Q: The target is an anti-sigma factor antagonist from the Terrabacteria group, possibly a single domain of it: MEVIQSIVQNVNVVRLAGDLDGNTAPGVQAQIMTLTSPNVKMILDMSGVSFMSSAGLRMLLVMYRTIMSQSGKVVLVGLSEDIRDTMLMTGFLDFFTYLETLDDGLKTFSL

The starting antibody Fv, numbered sequentially along each chain, is: VH: EVQLVESGGGLVQPGRSLKLSCLASGSTSHIYGMKWIRQAPGKGLEWVASISSSGSKTYYADTVKGRFTISRDNARNTLYLQMTSLRSEDTALYYCAAKYHSPDGPIGDFWGPGTVVTVSS VL: EIVLTQSPTTMAASPGEKVTLNCLASSSVFFITWYQQKSGASPKLWIYGTSNRASGVPNRFSGSGSGTSYSLAISSMEAEDVATYYCLHTDFGAKKTFGAGTKLELK

In silico complex, binder last:
Amino acid sequence: MEVIQSIVQNVNVVRLAGDLDGNTAPGVQAQIMTLTSPNVKMILDMSGVSFMSSAGLRMLLVMYRTIMSQSGKVVLVGLSEDIRDTMLMTGFLDFFTYLETLDDGLKTFSL
Amino acid sequence: EVQLVESGGGLVQPGRSLKLSCLASGSTSHIYGMKWIRQAPGKGLEWVASISSSGSKTYYADTVKGRFTISRDNARNTLYLQMTSLRSEDTALYYCAAKYHSPDGPIGDFWGPGTVVTVSS
Amino acid sequence: EIVLTQSPTTMAASPGEKVTLNCLASSSVFFITWYQQKSGASPKLWIYGTSNRASGVPNRFSGSGSGTSYSLAISSMEAEDVATYYCLHTDFGAKKTFGAGTKLELK
Repeated sequence: MEVIQSIVQNVNVVRLAGDLDGNTAPGVQAQIMTLTSPNVKMILDMSGVSFMSSAGLRMLLVMYRTIMSQSGKVVLVGLSEDIRDTMLMTGFLDFFTYLETLDDGLKTFSL
Repeated sequence: EVQLVESGGGLVQPGRSLKLSCLASGSTSHIYGMKWIRQAPGKGLEWVASISSSGSKTYYADTVKGRFTISRDNARNTLYLQMTSLRSEDTALYYCAAKYHSPDGPIGDFWGPGTVVTVSS
Repeated sequence: EIVLTQSPTTMAASPGEKVTLNCLASSSVFFITWYQQKSGASPKLWIYGTSNRASGVPNRFSGSGSGTSYSLAISSMEAEDVATYYCLHTDFGAKKTFGAGTKLELK
């Protein structure tokens, strides 16, 4: 599991690559938490993630709650069909703005 | 706007089978997961089954698992519930429901008026 | 398996009164969904993600809670709010559990 961070005009673009499961989620959570701050603008690019367990889903919710508690905004992009369906069926996608591509996500921040 | 209309309900004897249908019409492009919810006369809501947008993932309540099969035909905008080994406790009004999700729009859902299934000897 | 206990079973309120409906989970959950069902009608999504109003839901409705204790509040009762309200939990396996409902009546 890799976490790749870049910044586009004050938007934190965080790309995940690999499986998001019980072995990887704690490390991903720790890295994402170092990138949160008051009013953070974040795009979480999930296009490199083919598998997500309940541990991964829990990590996404903790991240969401942290960002919202600091008046930030987070957008998900690049969800696979299987991951999107899981998030829809559990109701977790309702917390997130979801878009198909990174370019669409950047447009959400007027970029 | 989306409209859902269930059909296929009726009076059947215990142990028999019945297939419900739910036709979605209107602005269906943003409909994703679909589900069946039932309500016995004078009782509360009970989730029966759910199906993913593509139809590849299905989920069932323990009370119906192994007896009911949810499926969908996205080309026909139709949801199905194949019910087998029906029991008197399956008697209910069966609702079809669909989650509406638009990137720029409000979050909501759509429900049909329901179709009545009565299992009685 | 999570059991949701709604209280009270039935409640009556006068126009303008504050109303609070409770949903207690048998163990800690991450969020609760609320549905409104008027007599003779299909249910409607009312509150999602514990505290977010669905499309068309009046501002007088609010949801709150965490852990095992959740509530739906109406700041000022109106006649159109007469309905049965159900709380719903969805687990990580997409299994859904409804509470038994609270019937809200006009006093």

A: All structures and binding outcomes here are computed predictions, and none is a laboratory measurement.

Q: The first mutant is heavy S52T + light G49R + light F92L. Heavy S52 rests on target D85, light G49 grazes target F95, and light F92 lies against target S54, L57, R58 and F92. Is it likely to be stickier?

A: No, likely less sticky, so the start remains the running best. The threonine adds target M89, the arginine hydrogen-bonds to target D94's backbone, and the leucine keeps the ring's partners. Light Y48 and A94 lose their contacts and heavy K57 a hydrogen bond, so added bulk may displace neighbors.

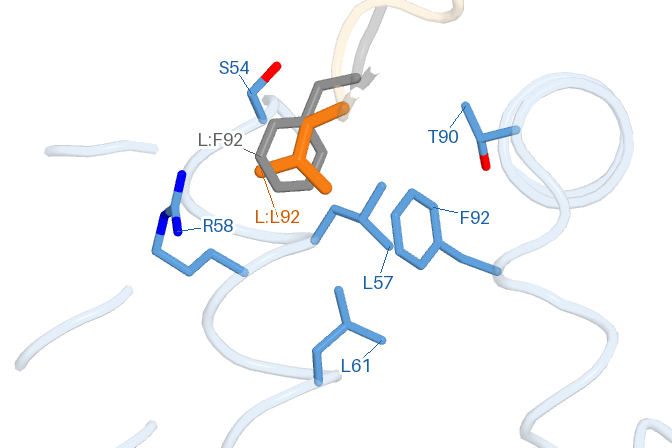
Light F92L by target S54, L57, R58 and F92, with the old side chain gray, the new one orange and the target blue. Here and below, any dashes link polar atoms that lie close in one sampled model; the text counts only contacts that most of the models share.

Q: Heavy S50 skims target M89, and light T90 sits against target T90. Briefly, heavy S50G + light T90N and binding?

A: The pair is predicted to impair it. Both keep their partners, so the contacts offer little explanation. Asparagine may fit less snugly than threonine.

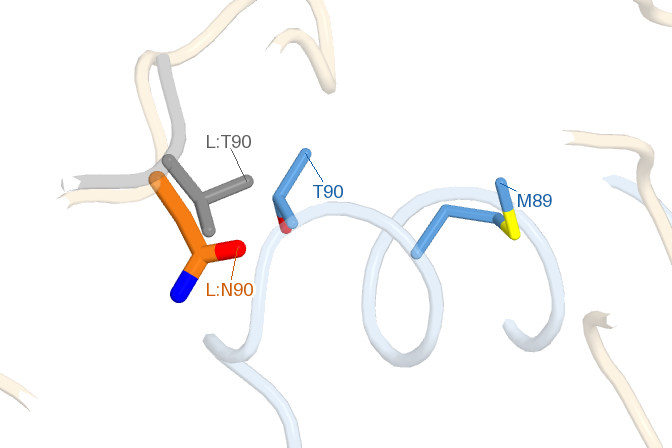
Light T90N beside target M89 and T90.

Q: Heavy I31 in CDR-H1 and Y100 in CDR-H3 have no steady contact, while heavy H101 brushes target L93. Is heavy I31R + Y100G + H101Y a gain-of-affinity change?

A: Yes, predicted affinity improves, making this the running best. Heavy Y101 packs against target L93 and Y98 and hydrogen-bonds to the backbone of target F96 and Y98. Heavy R31 forms a salt bridge with target E100, despite the like charge of target R84 nearby. Glycine may help the loop settle, but no mutation can take sole credit.

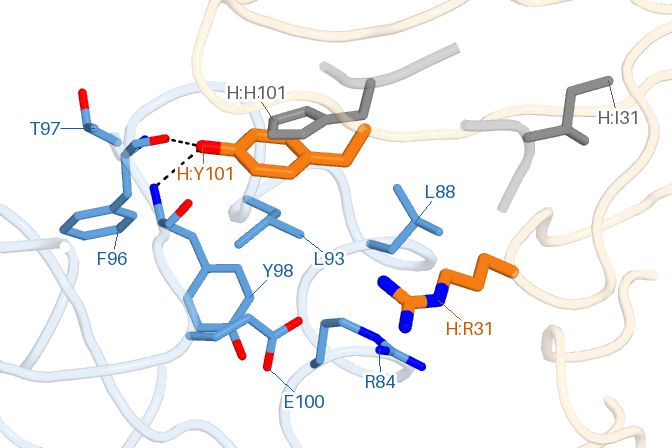
Heavy H101Y and I31R near target R84, L93, F96, Y98 and E100.

Q: Heavy R31 pairs with target E100, heavy Y59 covers target M89, and heavy K99 touches target L88 and pairs with target D94. Does heavy R31E + Y59I + K99I sacrifice binding strength?

A: Yes, modelled strength falls. Heavy I59 still reaches target M89, but both salt bridges vanish, which probably explains the loss. Heavy E31 only grazes target R84, gaining little from its opposite charge.

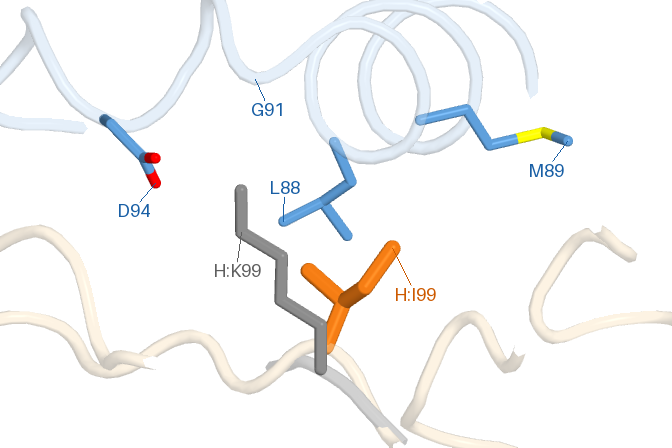
Heavy K99I near target L88, M89 and D94.

Q: Heavy S52 lies on target D85, and light F31 in CDR-L1 nestles against target G91, F92 and F95. Does heavy S52T + light F31L do anything to binding?

A: Yes, it greatly weakens predicted binding. The mutant cannot be placed on the target with confidence, so its contacts are unknown. Leucine may be a poor substitute for a ring in this aromatic patch, though the threonine could also contribute.

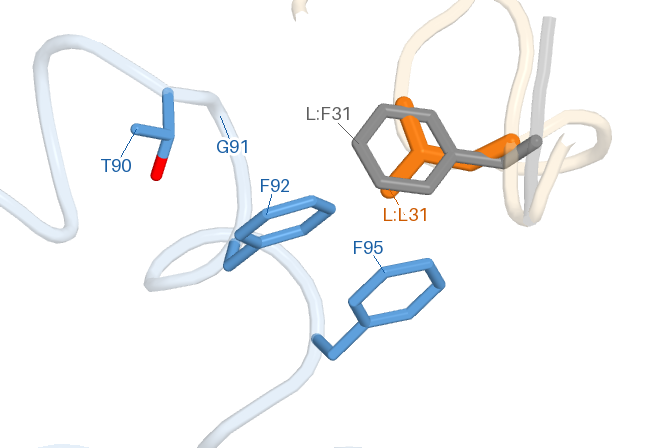
Light F31L with target G91, F92 and F95.

Q: Heavy Y101 contacts target L93 and Y98 and bonds to the nearby backbone, while heavy P103 touches target L99. After heavy Y101W + P103Q, does binding go down?

A: No, it is predicted to stay about level, and the running best stands. Tryptophan gives up the hydrogen bonds but spreads onto target R84 and L88, perhaps an even trade. Glutamine keeps the contact with target L99.

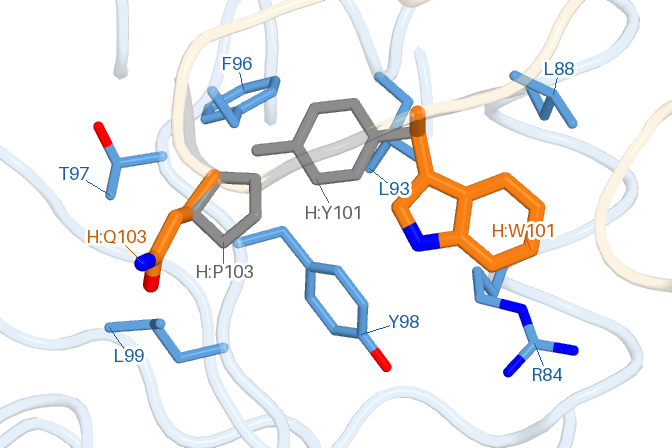
Heavy Y101W and P103Q among target R84, L88, L93, Y98 and L99.

Q: Heavy K99 pairs with target D94, and heavy Y101 bonds to the backbone of target F96 and Y98. Is heavy K99L + Y101L likely to make the binder stickier?

A: No, likely far less sticky. Both leucines find hydrophobic partners, including target L88, but neither side chain can form a salt bridge or hydrogen bond. Packing alone apparently cannot cover both losses.

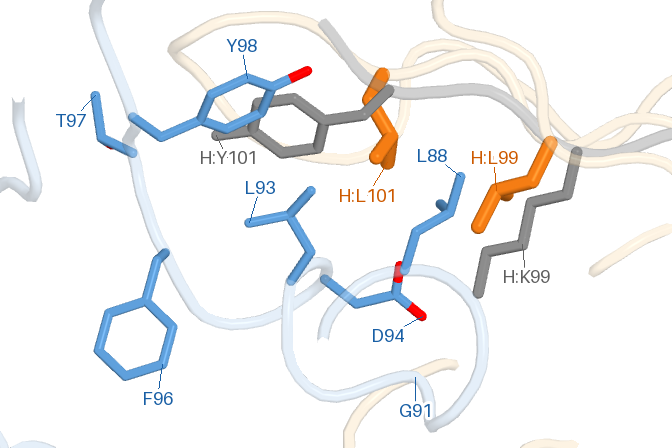
Heavy Y101L and K99L near target L88, L93, D94 and Y98.

Q: Heavy P106 rests on target D94, and heavy Y101 on target L93 and Y98. What about heavy Y101W + P106H and binding?

A: It improves predicted binding and becomes the running best. Heavy W101 lies against target R84 and Y98, while heavy H106 has no steady partner. Heavy G105 gains a backbone-to-backbone hydrogen bond with target Y98, and heavy I107 reaches target L93 and D94. Since tryptophan brought no net gain alongside P103Q, replacing proline 106 may be what lets the loop fit better.

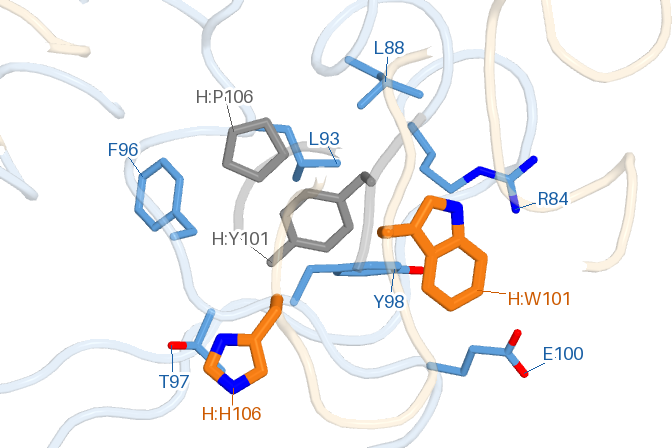
Heavy Y101W and P106H with target R84, L93 and Y98.

Q: Heavy G105 bonds to target Y98's backbone, and light K96 to target M89's. Does heavy G105M + light K96L gain affinity?

A: No, computed affinity drops sharply. Neither new residue holds a steady contact. Leucine lacks lysine's hydrogen-bonding amine, and methionine may disfavor a backbone shape that glycine allows.

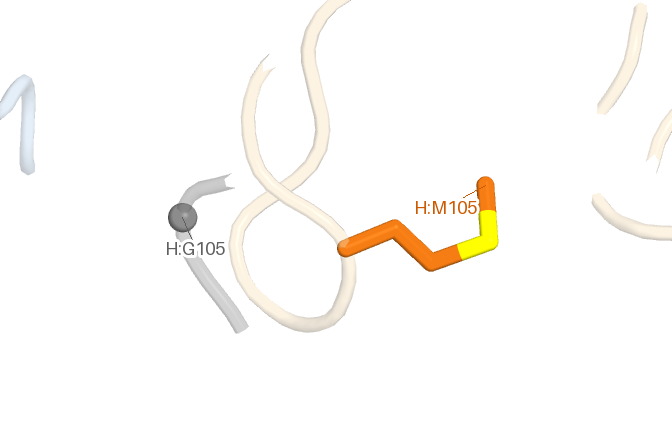
Heavy G105M, with the old binder laid onto the new pose and no target residue close enough to draw.

Q: Heavy H30 just reaches target R84, and light F31 sits against target G91, F92 and F95. Does heavy H30S + light F31G cost binding strength?

A: Yes, it is expected to. Serine has no steady contact, and glycine merely skims target R65 and F95. Light F30 picks up target F95, but probably cannot make up for the missing ring. The heavy G105 backbone bond also disappears.

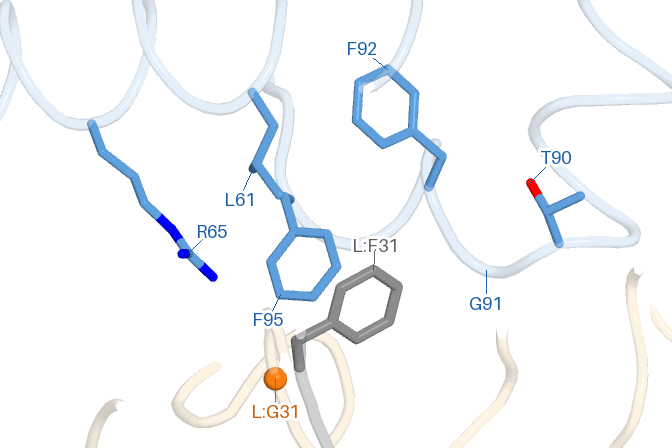
Light F31G near target R65, G91, F92 and F95.

Q: Heavy G33 grazes target L88 and M89, and heavy I51 grazes target M89. Does heavy G33S + I51K affect binding at all?

A: Not really, it is predicted to be about neutral and is not kept. Both positions stay marginal. Heavy S52 and S54 gain hydrogen bonds to target D85 while heavy K57 loses one to target T86, changes that may roughly cancel.

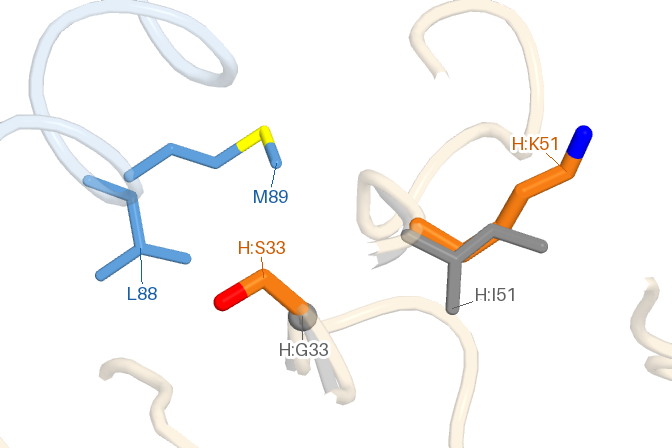
Heavy G33S and I51K beside target L88 and M89.

Q: Heavy G105 holds target Y98's backbone, and light T90 meets target T90. With heavy G105D + light T90V, does binding go down?

A: Yes, predicted binding falls a long way. Valine keeps its contact, but aspartate makes none steadily, and heavy W101 slips off target R84. As with methionine, a side chain at 105 may distort the loop, though losing threonine's hydroxyl could matter too.

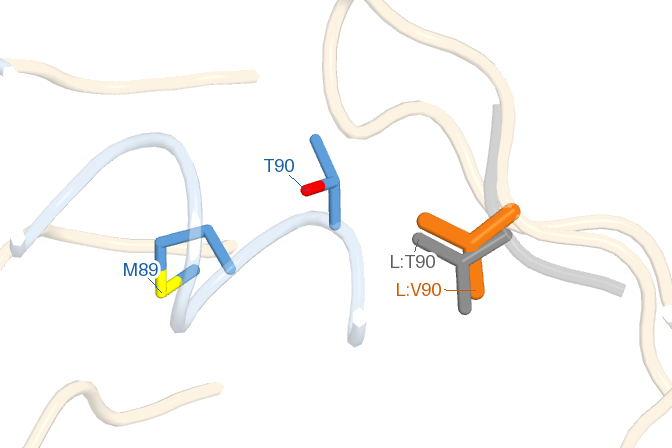
Light T90V next to target M89 and T90.

Q: Heavy D104 brushes target L99, and light G49 in CDR-L2 brushes target F95. Is heavy D104K + light G49L likely to be stickier?

A: No, likely much less sticky. Leucine presses on target D94 and F95, while lysine finds no steady partner. Heavy G105 and I107 lose their contacts, suggesting that either the charge reversal or the added bulk unsettles CDR-H3.

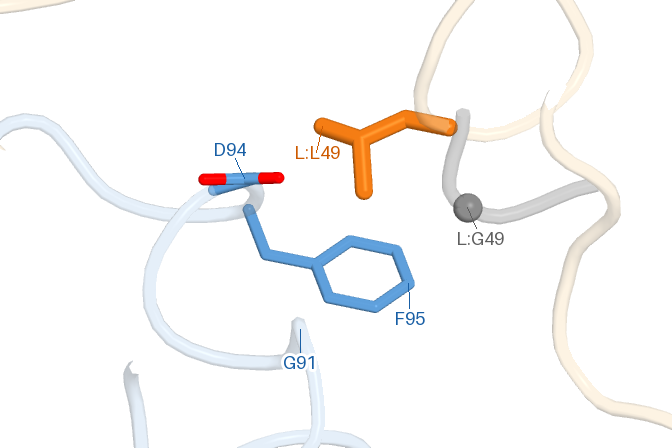
Light G49L near target G91, D94 and F95.

Q: Light Y48 in the framework touches target D94, light T90 meets target T90, and light F92 covers target S54, L57, R58 and F92. Briefly, light Y48K + T90G + F92A and binding?

A: The prediction is impaired binding. Lysine bonds to target D94's backbone, but glycine scarcely reaches target T90 and alanine keeps only target S54. Trimming CDR-L3 probably removes too much packing.

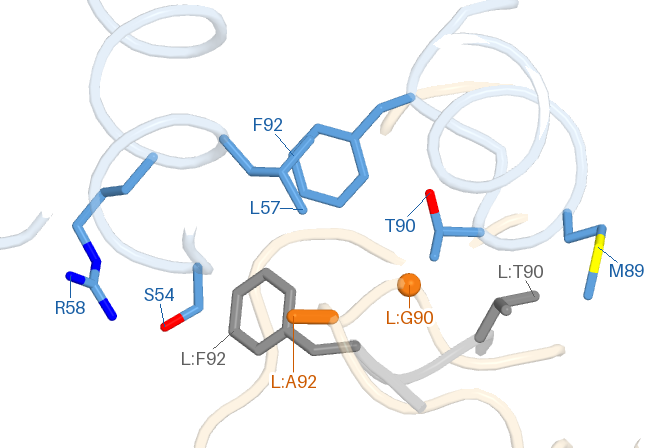
Light F92A and T90G with target S54, L57, R58, T90 and F92.

Q: Heavy G33 hovers by target L88 and M89, and light F92 lies against target S54, L57, R58 and F92. Is heavy G33V + light F92E a gain-of-affinity change?

A: Yes, modelled affinity improves, giving a new running best. Valine packs against target D85, L88 and M89, apparently filling space that serine did not. Glutamate still touches target L57 and adds a hydrogen bond to target S54 and a salt bridge to target R58, which leucine and alanine could not offer. Either mutation, or both, may drive the gain.

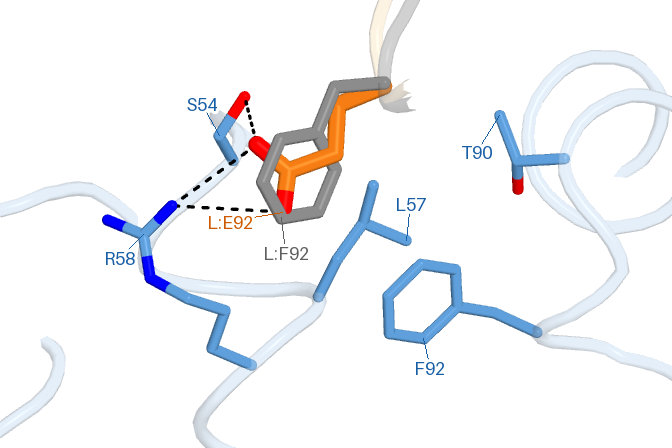
Light F92E with target S54, L57 and R58.

Q: Heavy S52 rests on target D85, and light G49 is just within reach of target F95. Does heavy S52I + light G49D sacrifice binding strength?

A: Yes, a great deal of predicted strength. Isoleucine adds target M89 and aspartate pairs with target R65, yet light F31 loses target L61 and G91, and heavy K99 loses a hydrogen bond to target L88's backbone. Every mutant enlarging either position fares worse, so crowding is plausible.

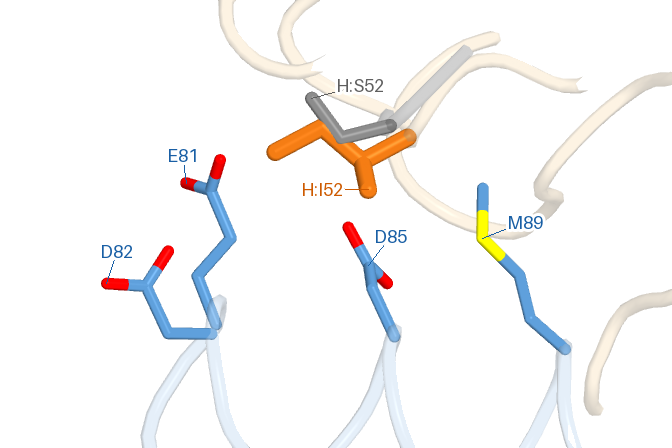
Heavy S52I near target D82, D85 and M89.

Q: Which design is best overall?

A: The one with heavy I31R + G33V + Y100G + H101W + P106H + light F92E. It is predicted to bind far better than the start, with a confidently modelled interface: VH: EVQLVESGGGLVQPGRSLKLSCLASGSTSHRYVMKWIRQAPGKGLEWVASISSSGSKTYYADTVKGRFTISRDNARNTLYLQMTSLRSEDTALYYCAAKGWSPDGHIGDFWGPGTVVTVSS VL: EIVLTQSPTTMAASPGEKVTLNCLASSSVFFITWYQQKSGASPKLWIYGTSNRASGVPNRFSGSGSGTSYSLAISSMEAEDVATYYCLHTDEGAKKTFGAGTKLELK

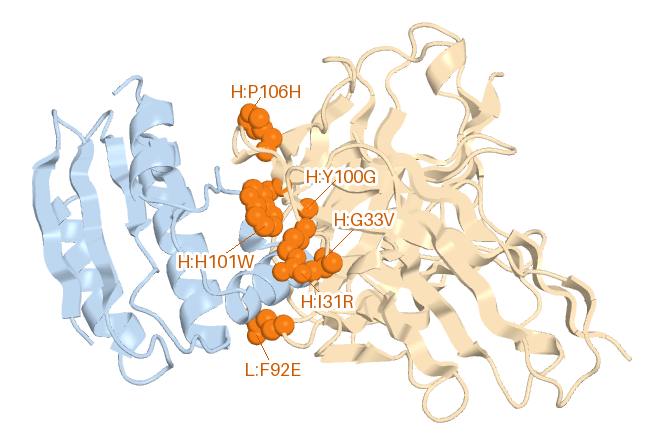
The final complex, with the target pale blue, the binder pale orange and side chains differing from the start as orange spheres.

Q: What does this target want from a binder?

A: The predictions favor hydrophobic packing anchored by well-placed charges. Light F31 supplies a ring for target L61, G91, F92 and F95, and heavy 101 a large aromatic for target Y98 and its surroundings. Heavy V33 and Y59 cover target M89, and heavy I107 meets target L93. Heavy K99 gives a positive charge to target D94, and light E92 a negative one to target R58. Heavy S53 hydrogen-bonds to target R84 and D85, while heavy G105 and light K96 bond to the target's backbone.

They disfavor enlarging heavy S52, heavy G105 or light G49, shrinking light F31, replacing light T90, and making heavy K99 or light K96 hydrophobic. Since every mutant combines mutations, these preferences are inferences, firmest where several mutants agree.